# Redesigning a nanobody against a phage gp6-like head-tail connector protein

The surface that this nanobody covers on its target, a phage gp6-like head-tail connector protein from Eubacteriales, is mostly helical, with exposed tyrosines and isoleucines among charged side chains. All structures and binding outcomes here are computed predictions, and none comes from an experiment.

Target sequence: MKVSEIEEMYLIDYLRLDDPEEAEKREIGIALVSAREYVKTYTGLSEEEIDQHEDITIAVCILVADMFENKSLYLDYKSKETNKTVEAILGMHSVNLI

Starting nanobody: QVQLVESGGGLVQAGGSLRLSCAASGFTDHIILMNWFRRAPGKEREFVAAIMEPDGKTFYTDSVQGRFTISRDHAKNTVSLQMNSLRPEDTAVYYCAANTRYNRRLSEYWGQGTRVTVSA

In silico complex, binder last:
């Protein structure tokens, strides 16, 4: 499954939400947009290049879970608490020299 | 109380195979994915493979695609990594990890690692 193929229903199942409210669905959608932007910024890759690496899909799912569960949006992020699985995946694909 | 314990590491010739196992115990949280990392001498840790809980979908880093297989045994609460066609560059300490969710809290746990050495 590619990052571009992630659907809201998959994330609802991944988060184990039963009959989510409209507000929760909206939060998931915002988190998905934010997670995709985070990955693009972190790696320096285009959306097409990101889709060539299906392991990045795991990083996006974890980021969505983190943003949704902690009610943190991309705008308030701090790098010190990034999930180590996310860091390992994104670090392997990053073209940024940081 | 929460523990991830890796086993199955060792010394193997290039082209050989090993099966790593990770036993998960003491978890009160829902495990949402399990994965393997590795750390080669002098390198940062590297993602190897993952298995997702909702559908059992598997993901691999490019360098192990087609050679490694991750699988999970729900009855024994273990995750395994079958490593085939091993190469010297697969030499590393391999770590098991789990991401969990409980009461709107995401947590990450990892084990102490098991050493794999692949000789030319």
């Amino acid at each position: 499954m590619k990052v571009s193929e992630i659907e809201e229903m998959y994330l609802i199942d991944y988060l184990r939400l039963d009959d989510p409210e409209e507000a929760e669905k909206r939060e998931i959608g915002i988190a998905l947009v934010s997670a995709r932007e985070y990955v693009k910024t972190y790696t320096g890759l285009s959306e097409e290049e990101i889709d060539q690496h299906e392991d990045i899909t795991i990083a996006v799912c974890i980021l969505v879970a983190d943003m949704f569960e902690n009610k943190s949006l991309y705008l308030d992020y701090k790098s010190k608490e990034t999930n180590k699985t996310v860091e390992a995946i994104l670090g392997m694909h990053s073209v940024n020299l940081i | 109380q929460v523990q991830l314990v890796e086993s199955g590491g060792g010394l193997v010739q290039a082209g050989g195979s090993l099966r790593l196992s990770c036993a998960a115990s003491g978890f009160t949280d829902h495990i949402i994915l399990m994965n393997w990392f590795r750390r080669a001498p002098g390198k940062e840790r590297e993602f190897v493979a993952a298995i997702m809980e909702p559908d059992g979908k598997t993901f691999y880093t490019d360098s192990v695609q087609g050679r490694f297989t991750i699988s999970r045994d729900h009855a024994k609460n273990t995750v395994s990594l079958q490593m085939n066609s091993l190469r010297p560059e697969d030499t590393a300490v391999y770590y098991c990890a789990a991401n969990t969710r409980y009461n709107r809290r995401l947590s990450e746990y990892w084990g102490q690692g098991t050493r794999v050495t692949v000789s030319a």

Numbering is sequential along each chain rather than by an antibody scheme. Target residues are labelled as such, and all others belong to the nanobody.

At the start, CDR2 lies against target Y10, Y14 and I58, CDR1 touches target Y14, R16 and I62, and CDR3 reaches target D66 and E69. Framework residues cover the helix running from target K84 to M92. Each mutant is built on and compared with the current lead, the best design so far, which is initially the starting nanobody.

## P54→H / R105→K

P54→H / R105→K is predicted to improve binding. In CDR2, proline meets only target Y14, whereas histidine spreads across target Y10, D13, Y14 and R16. Position 105 in CDR3 gives up a marginal contact, and N35 loses its hydrogen bond to target T85. Broader packing at 54 is a plausible reason, though the changes are not separated. This mutant becomes the current lead.

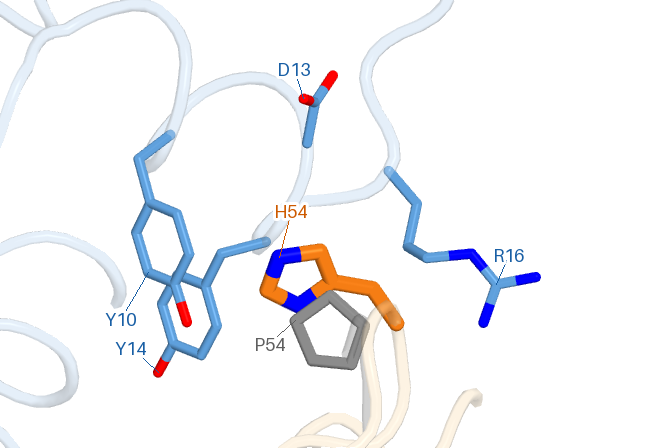
P54→H, with the old side chain in gray, the new one in orange, and target Y10, D13, Y14 and R16 in blue. The close-ups each come from a single predicted structure, whose polar contacts are dashed; the text counts only contacts that most of the models share.

## H54→N / D55→N

Predicted binding is greatly reduced by H54→N / D55→N. The pair removes the histidine ring and neutralizes D55, which hydrogen-bonds to target Y10. No reliable bound structure emerges, so what the asparagines do is unknown.

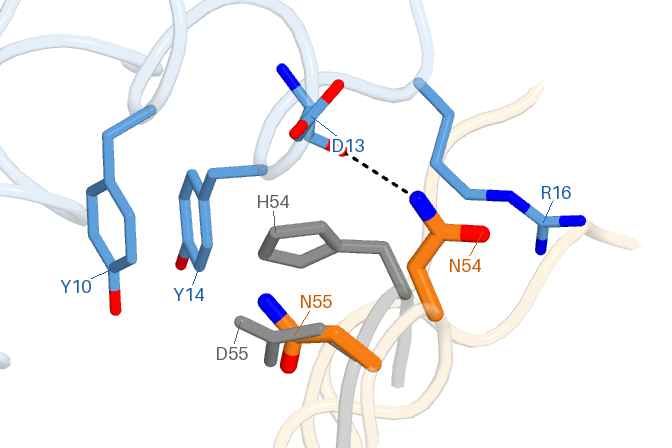
H54→N / D55→N beside target Y10, D13, Y14 and R16.

## F59→Y / E108→D

F59→Y / E108→D is predicted to weaken binding. In CDR2, tyrosine keeps the ring's contacts with target M1, E54, T57 and I58 and adds a hydrogen bond to target Y10, but T61 loses one to target D55. In CDR3, the shorter aspartate forfeits hydrogen bonds to target K84 and T85. Either change could be responsible.

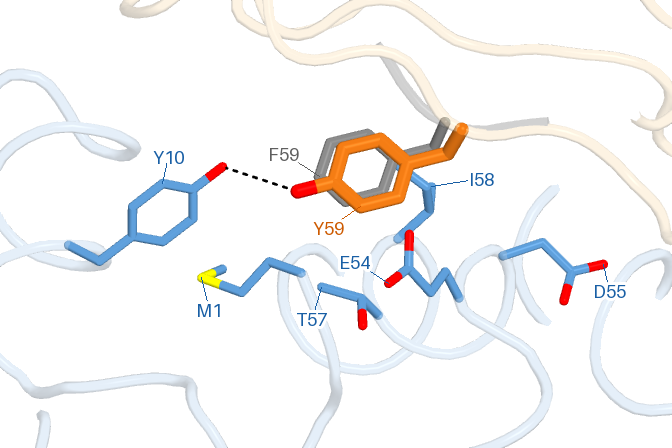
F59→Y among target M1, Y10, E54, T57 and I58.

## L33→T / H54→V

With L33→T / H54→V, predicted binding is reduced. L33 in CDR1 rests against target I62, while the smaller, more polar threonine only grazes the surface. Valine keeps the histidine's partners except target R16. Lost hydrophobic contact at 33 may be part of the cost.

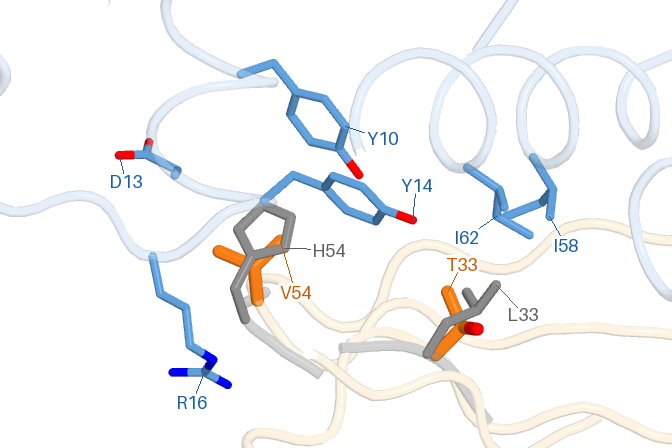
L33→T / H54→V with target Y10, Y14, R16, I58 and I62.

## I32→F / D55→G

I32→F / D55→G is predicted to impair binding severely. In CDR1, phenylalanine meets target Y14 as isoleucine does. Glycine gives up both the hydrogen bond and the packing with target Y10, and H54 loses target Y14. New contacts from H30 and E53 to target R16 apparently do not compensate.

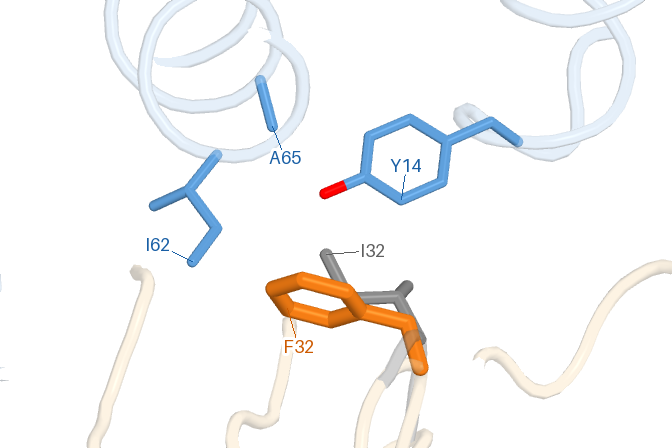
I32→F near target Y14, I62 and A65.

## L33→V / D55→G

Predicted binding falls sharply with L33→V / D55→G. The changes shorten the side chain that reaches target I62 and remove the carboxylate that holds target Y10. Both losses may matter, but the modelled complex is too uncertain to confirm this.

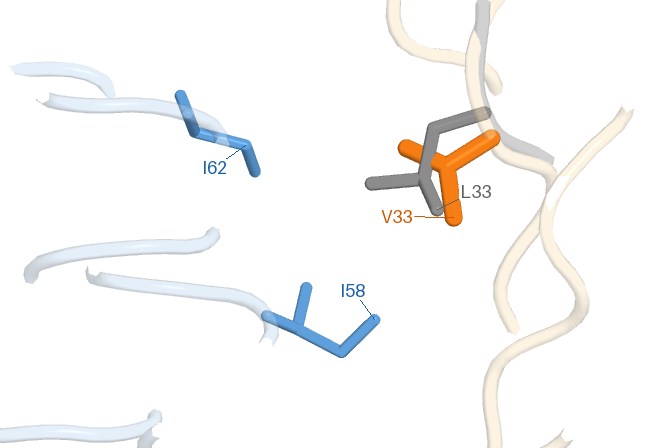
L33→V beside target I58 and I62.

## L33→A / F59→Y

L33→A / F59→Y is predicted to weaken binding greatly, and the nanobody cannot be placed with confidence. Alanine is probably too short to reach target I62, while tyrosine adds a hydroxyl to a ring already nestled against target T57 and I58.

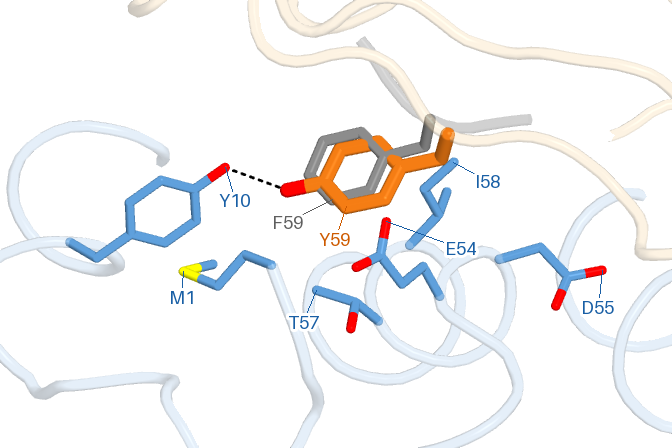
F59→Y with target M1, E54, T57 and I58.

## D29→S / T58→A

Predicted binding is improved by D29→S / T58→A. Both sites are peripheral: S29 in CDR1 now brushes target R16, and position 58 in CDR2 stops brushing target E54. L33 gains target Y14, while K57 and E108 lose some packing. These small shifts do not clearly explain the gain. Both changes join the current lead.

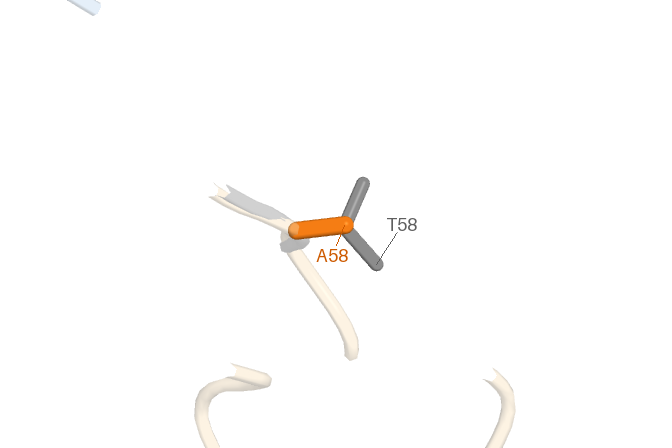
T58→A, with no target residue close enough to be drawn.

## M52→F / D55→M

M52→F / D55→M is predicted to impair binding heavily. A rigid ring replaces the flexible CDR2 methionine that fits against target Y14 and C61, and position 55 loses the carboxylate that bonds to target Y10. Crowding and lost polarity are possible causes, but there is no trustworthy structure to check.

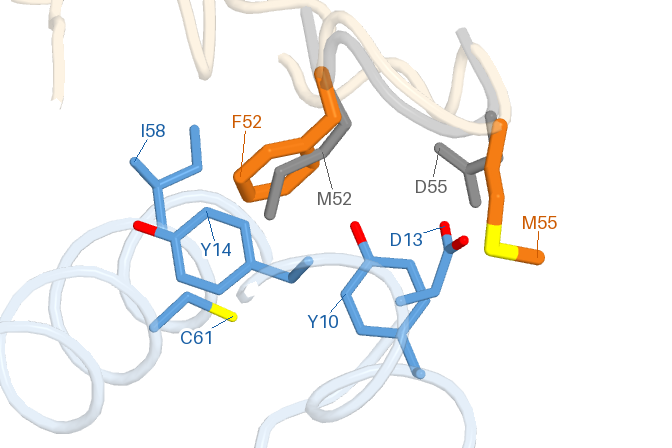
M52→F / D55→M near target Y10, Y14, I58 and C61.

## H54→V / L106→F

Predicted binding is essentially unchanged by H54→V / L106→F. Valine touches target Y10, D13 and Y14, as histidine does in the current lead. In CDR3, phenylalanine keeps leucine's contacts with target A65 and D66 and adds target I62 and E69. The wider contact brings no evident net benefit, and neither change is kept.

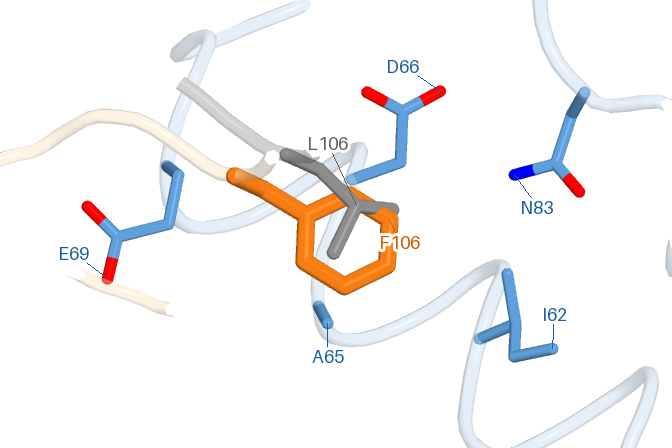
L106→F among target I62, A65, D66 and E69.

## D55→G / R101→Y

D55→G / R101→Y is predicted to weaken binding. Glycine again lets go of target Y10, and H54 slips off target Y10 and Y14. In CDR3, position 101 trades a salt bridge with target E69 and a hydrogen bond to the target L15 backbone for packing against target L15 and A65. R104 gains bonds to target E27 and F68, so the loosened CDR2 seems the likelier cost.

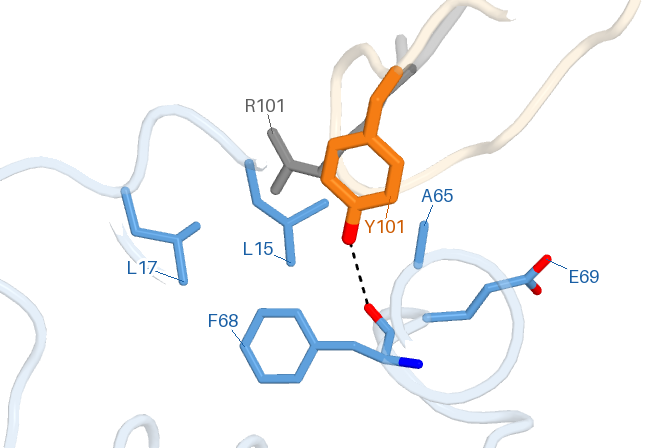
R101→Y with target L15, A65, F68 and E69.

## I32→V / A50→V

With I32→V / A50→V, predicted binding is far weaker. The first change trims a side chain lying on target Y14, and the second puts a branched one where CDR2 sits close to target I58. Valine may be too bulky at 50, although the binding geometry is left unresolved.

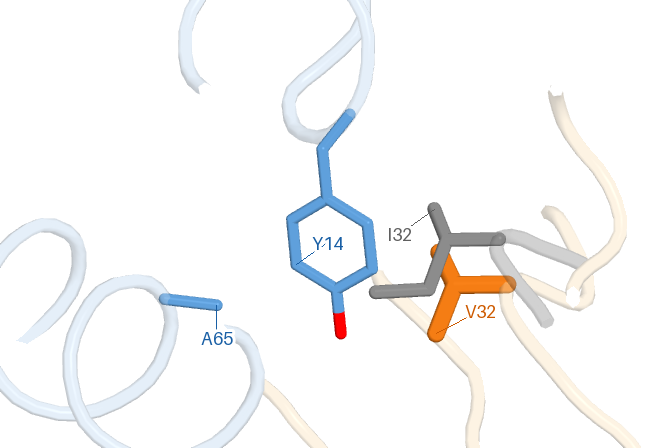
I32→V near target Y14 and A65.

## M52→N / R101→Y

M52→N / R101→Y is predicted to impair binding strongly. Asparagine keeps target Y14 but loses target C61, and it hydrogen-bonds to target Y10 while D55 loses its hold there. Y101 again lies against target L15 and A65. A short polar residue at 52 appears to disturb the arrangement around the target's tyrosines.

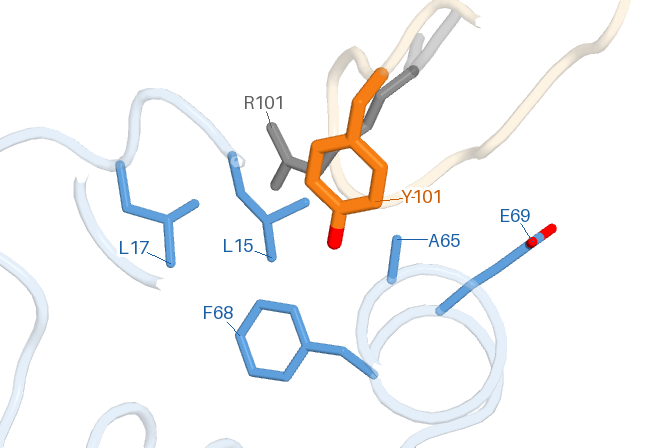
R101→Y beside target L15, L17, A65 and F68.

## K57→W / F59→H

Predicted binding is much reduced by K57→W / F59→H. Lysine in CDR2 hardly reaches the target, but tryptophan takes over the patch that F59 covers in the current lead, and histidine shifts to target E54 and D55. T61 loses its hydrogen bond to target D55. Covering this patch from another position seems a poor substitute for F59.

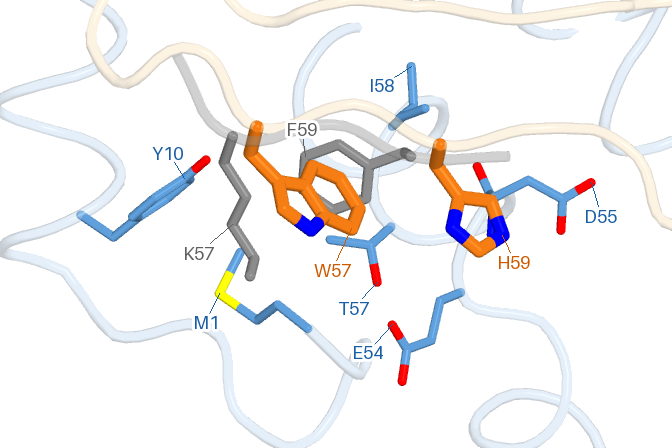
K57→W / F59→H with target M1, E54, D55, T57 and I58.

## A50→S / R101→Y

A50→S / R101→Y is predicted to strengthen binding. Serine is small enough to preserve the contact with target I58. Tyrosine exchanges arginine's polar bonds for packing against target L15 and A65, and R104 forms a salt bridge with target E27. The same CDR3 arrangement appears in both earlier Y101 mutants, suggesting that their accompanying changes cause those setbacks. Neither change is tested alone, and both enter the current lead.

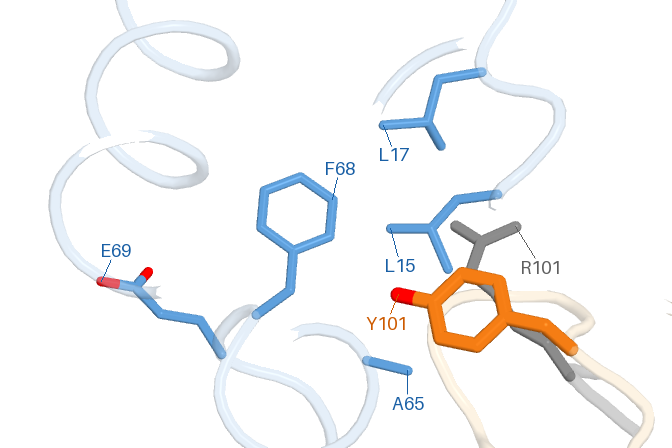
R101→Y among target L15, A65, F68 and E69.

## F59→Y / R104→S

Predicted binding is reduced with F59→Y / R104→S. Tyrosine keeps the ring's partners, but T61 again loses its bond to target D55. In CDR3, serine gives up the salt bridge with target E27, along with the packing and backbone hydrogen bond at target F68. It probably lacks both the reach and the charge for this site.

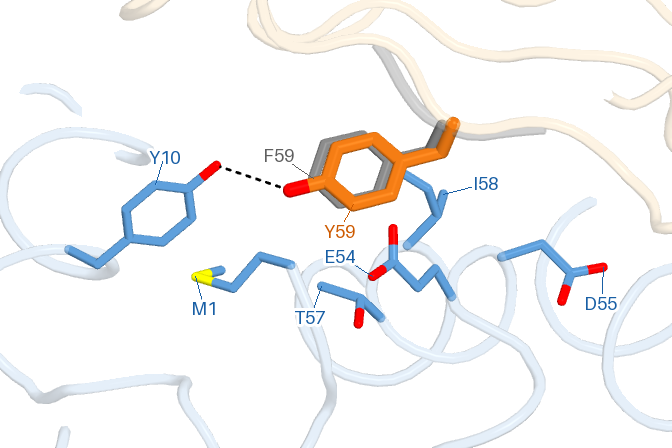
F59→Y beside target E54, D55, T57 and I58.

## D55→Y / R104→G

D55→Y / R104→G is predicted to weaken binding drastically. Tyrosine still touches target Y10 but hydrogen-bonds to target D13 instead, and H54 loses target Y10 and Y14. Glycine abandons target E27 and F68. Disturbing two loops at once may account for the size of the drop.

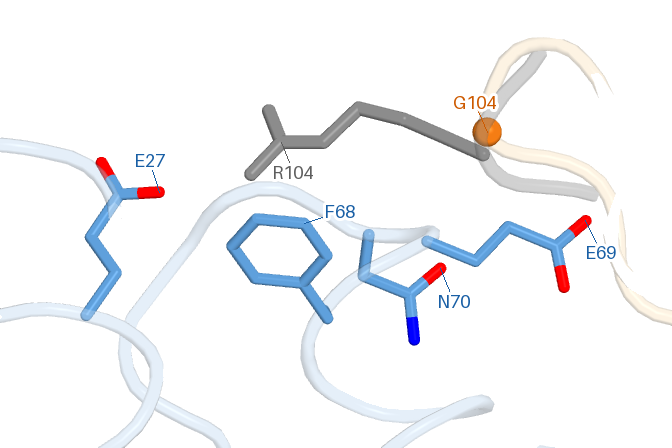
R104→G with target E27, F68, E69 and N70.

## I31→M / E108→S

I31→M / E108→S leaves predicted binding about the same. Either residue at 31 in CDR1 only skims target R16. Serine loses the hydrogen bond to target T85 and meets target E81 instead, which suggests that this bond is dispensable here. The current lead stays.

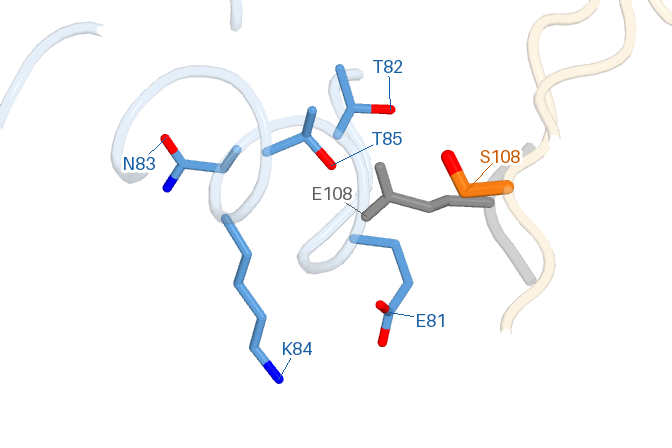
E108→S near target E81, N83, K84 and T85.

## Y101→G / L106→E

Y101→G / L106→E is predicted to impair binding greatly. Glycine loses target L15 and A65, glutamate leaves target A65 and D66, and R104 loses its bonds to target E27 and F68. CDR3 probably suffers both from lost nonpolar bulk and from a negative charge near acidic target D66 and E69.

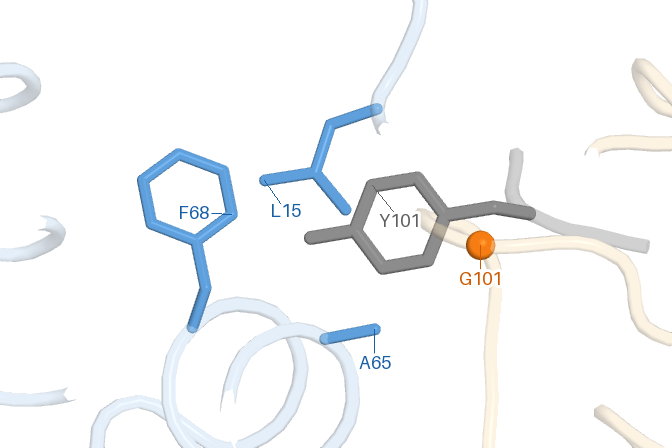
Y101→G beside target L15, A65 and F68.

## The final design

The best design overall carries D29→S / A50→S / P54→H / T58→A / R101→Y / R105→K. Its predicted binding is greatly improved over the start, and its interface is modelled with confidence.

Final sequence: QVQLVESGGGLVQAGGSLRLSCAASGFTSHIILMNWFRRAPGKEREFVASIMEHDGKAFYTDSVQGRFTISRDHAKNTVSLQMNSLRPEDTAVYYCAANTYYNRKLSEYWGQGTRVTVSA

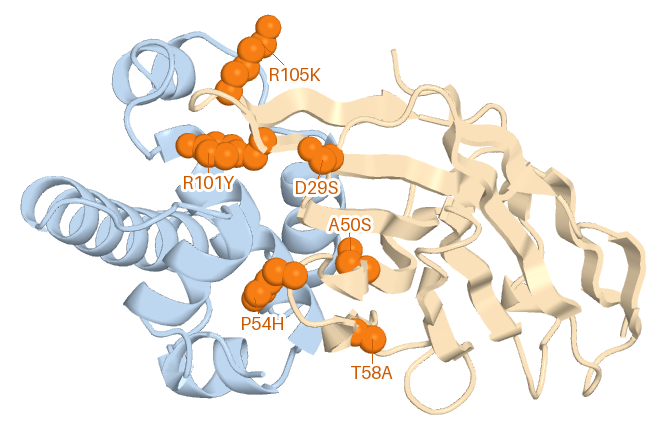
The whole final complex, with the target in pale blue, the nanobody in pale orange and side chains that differ from the start as orange spheres.

## What this target wants from a binder

The predictions favor close, largely nonpolar packing over target Y14, I58, C61 and I62, supplied by isoleucine at 32, leucine at 33, flexible methionine at 52, phenylalanine at 59 and a small residue at 50. Beside target Y10 they favor aspartate at 55 and histidine at 54, where valine also appears tolerable.

In CDR3 they favor tyrosine at 101 and a sizeable hydrophobic residue at 106 around target A65, with arginine at 104 reaching target E27 and F68. Framework F37, F47 and W110 cover the helix bearing target K84, A88 and I89, though they are never varied.

Changes to avoid include shrinking 33, replacing M52, D55, F59 or R104, and probably adding a branched side chain at 50 or an acid at 106. Positions 31 and 108 look more forgiving. Because every mutant carries two changes, each of these single-position preferences remains an inference.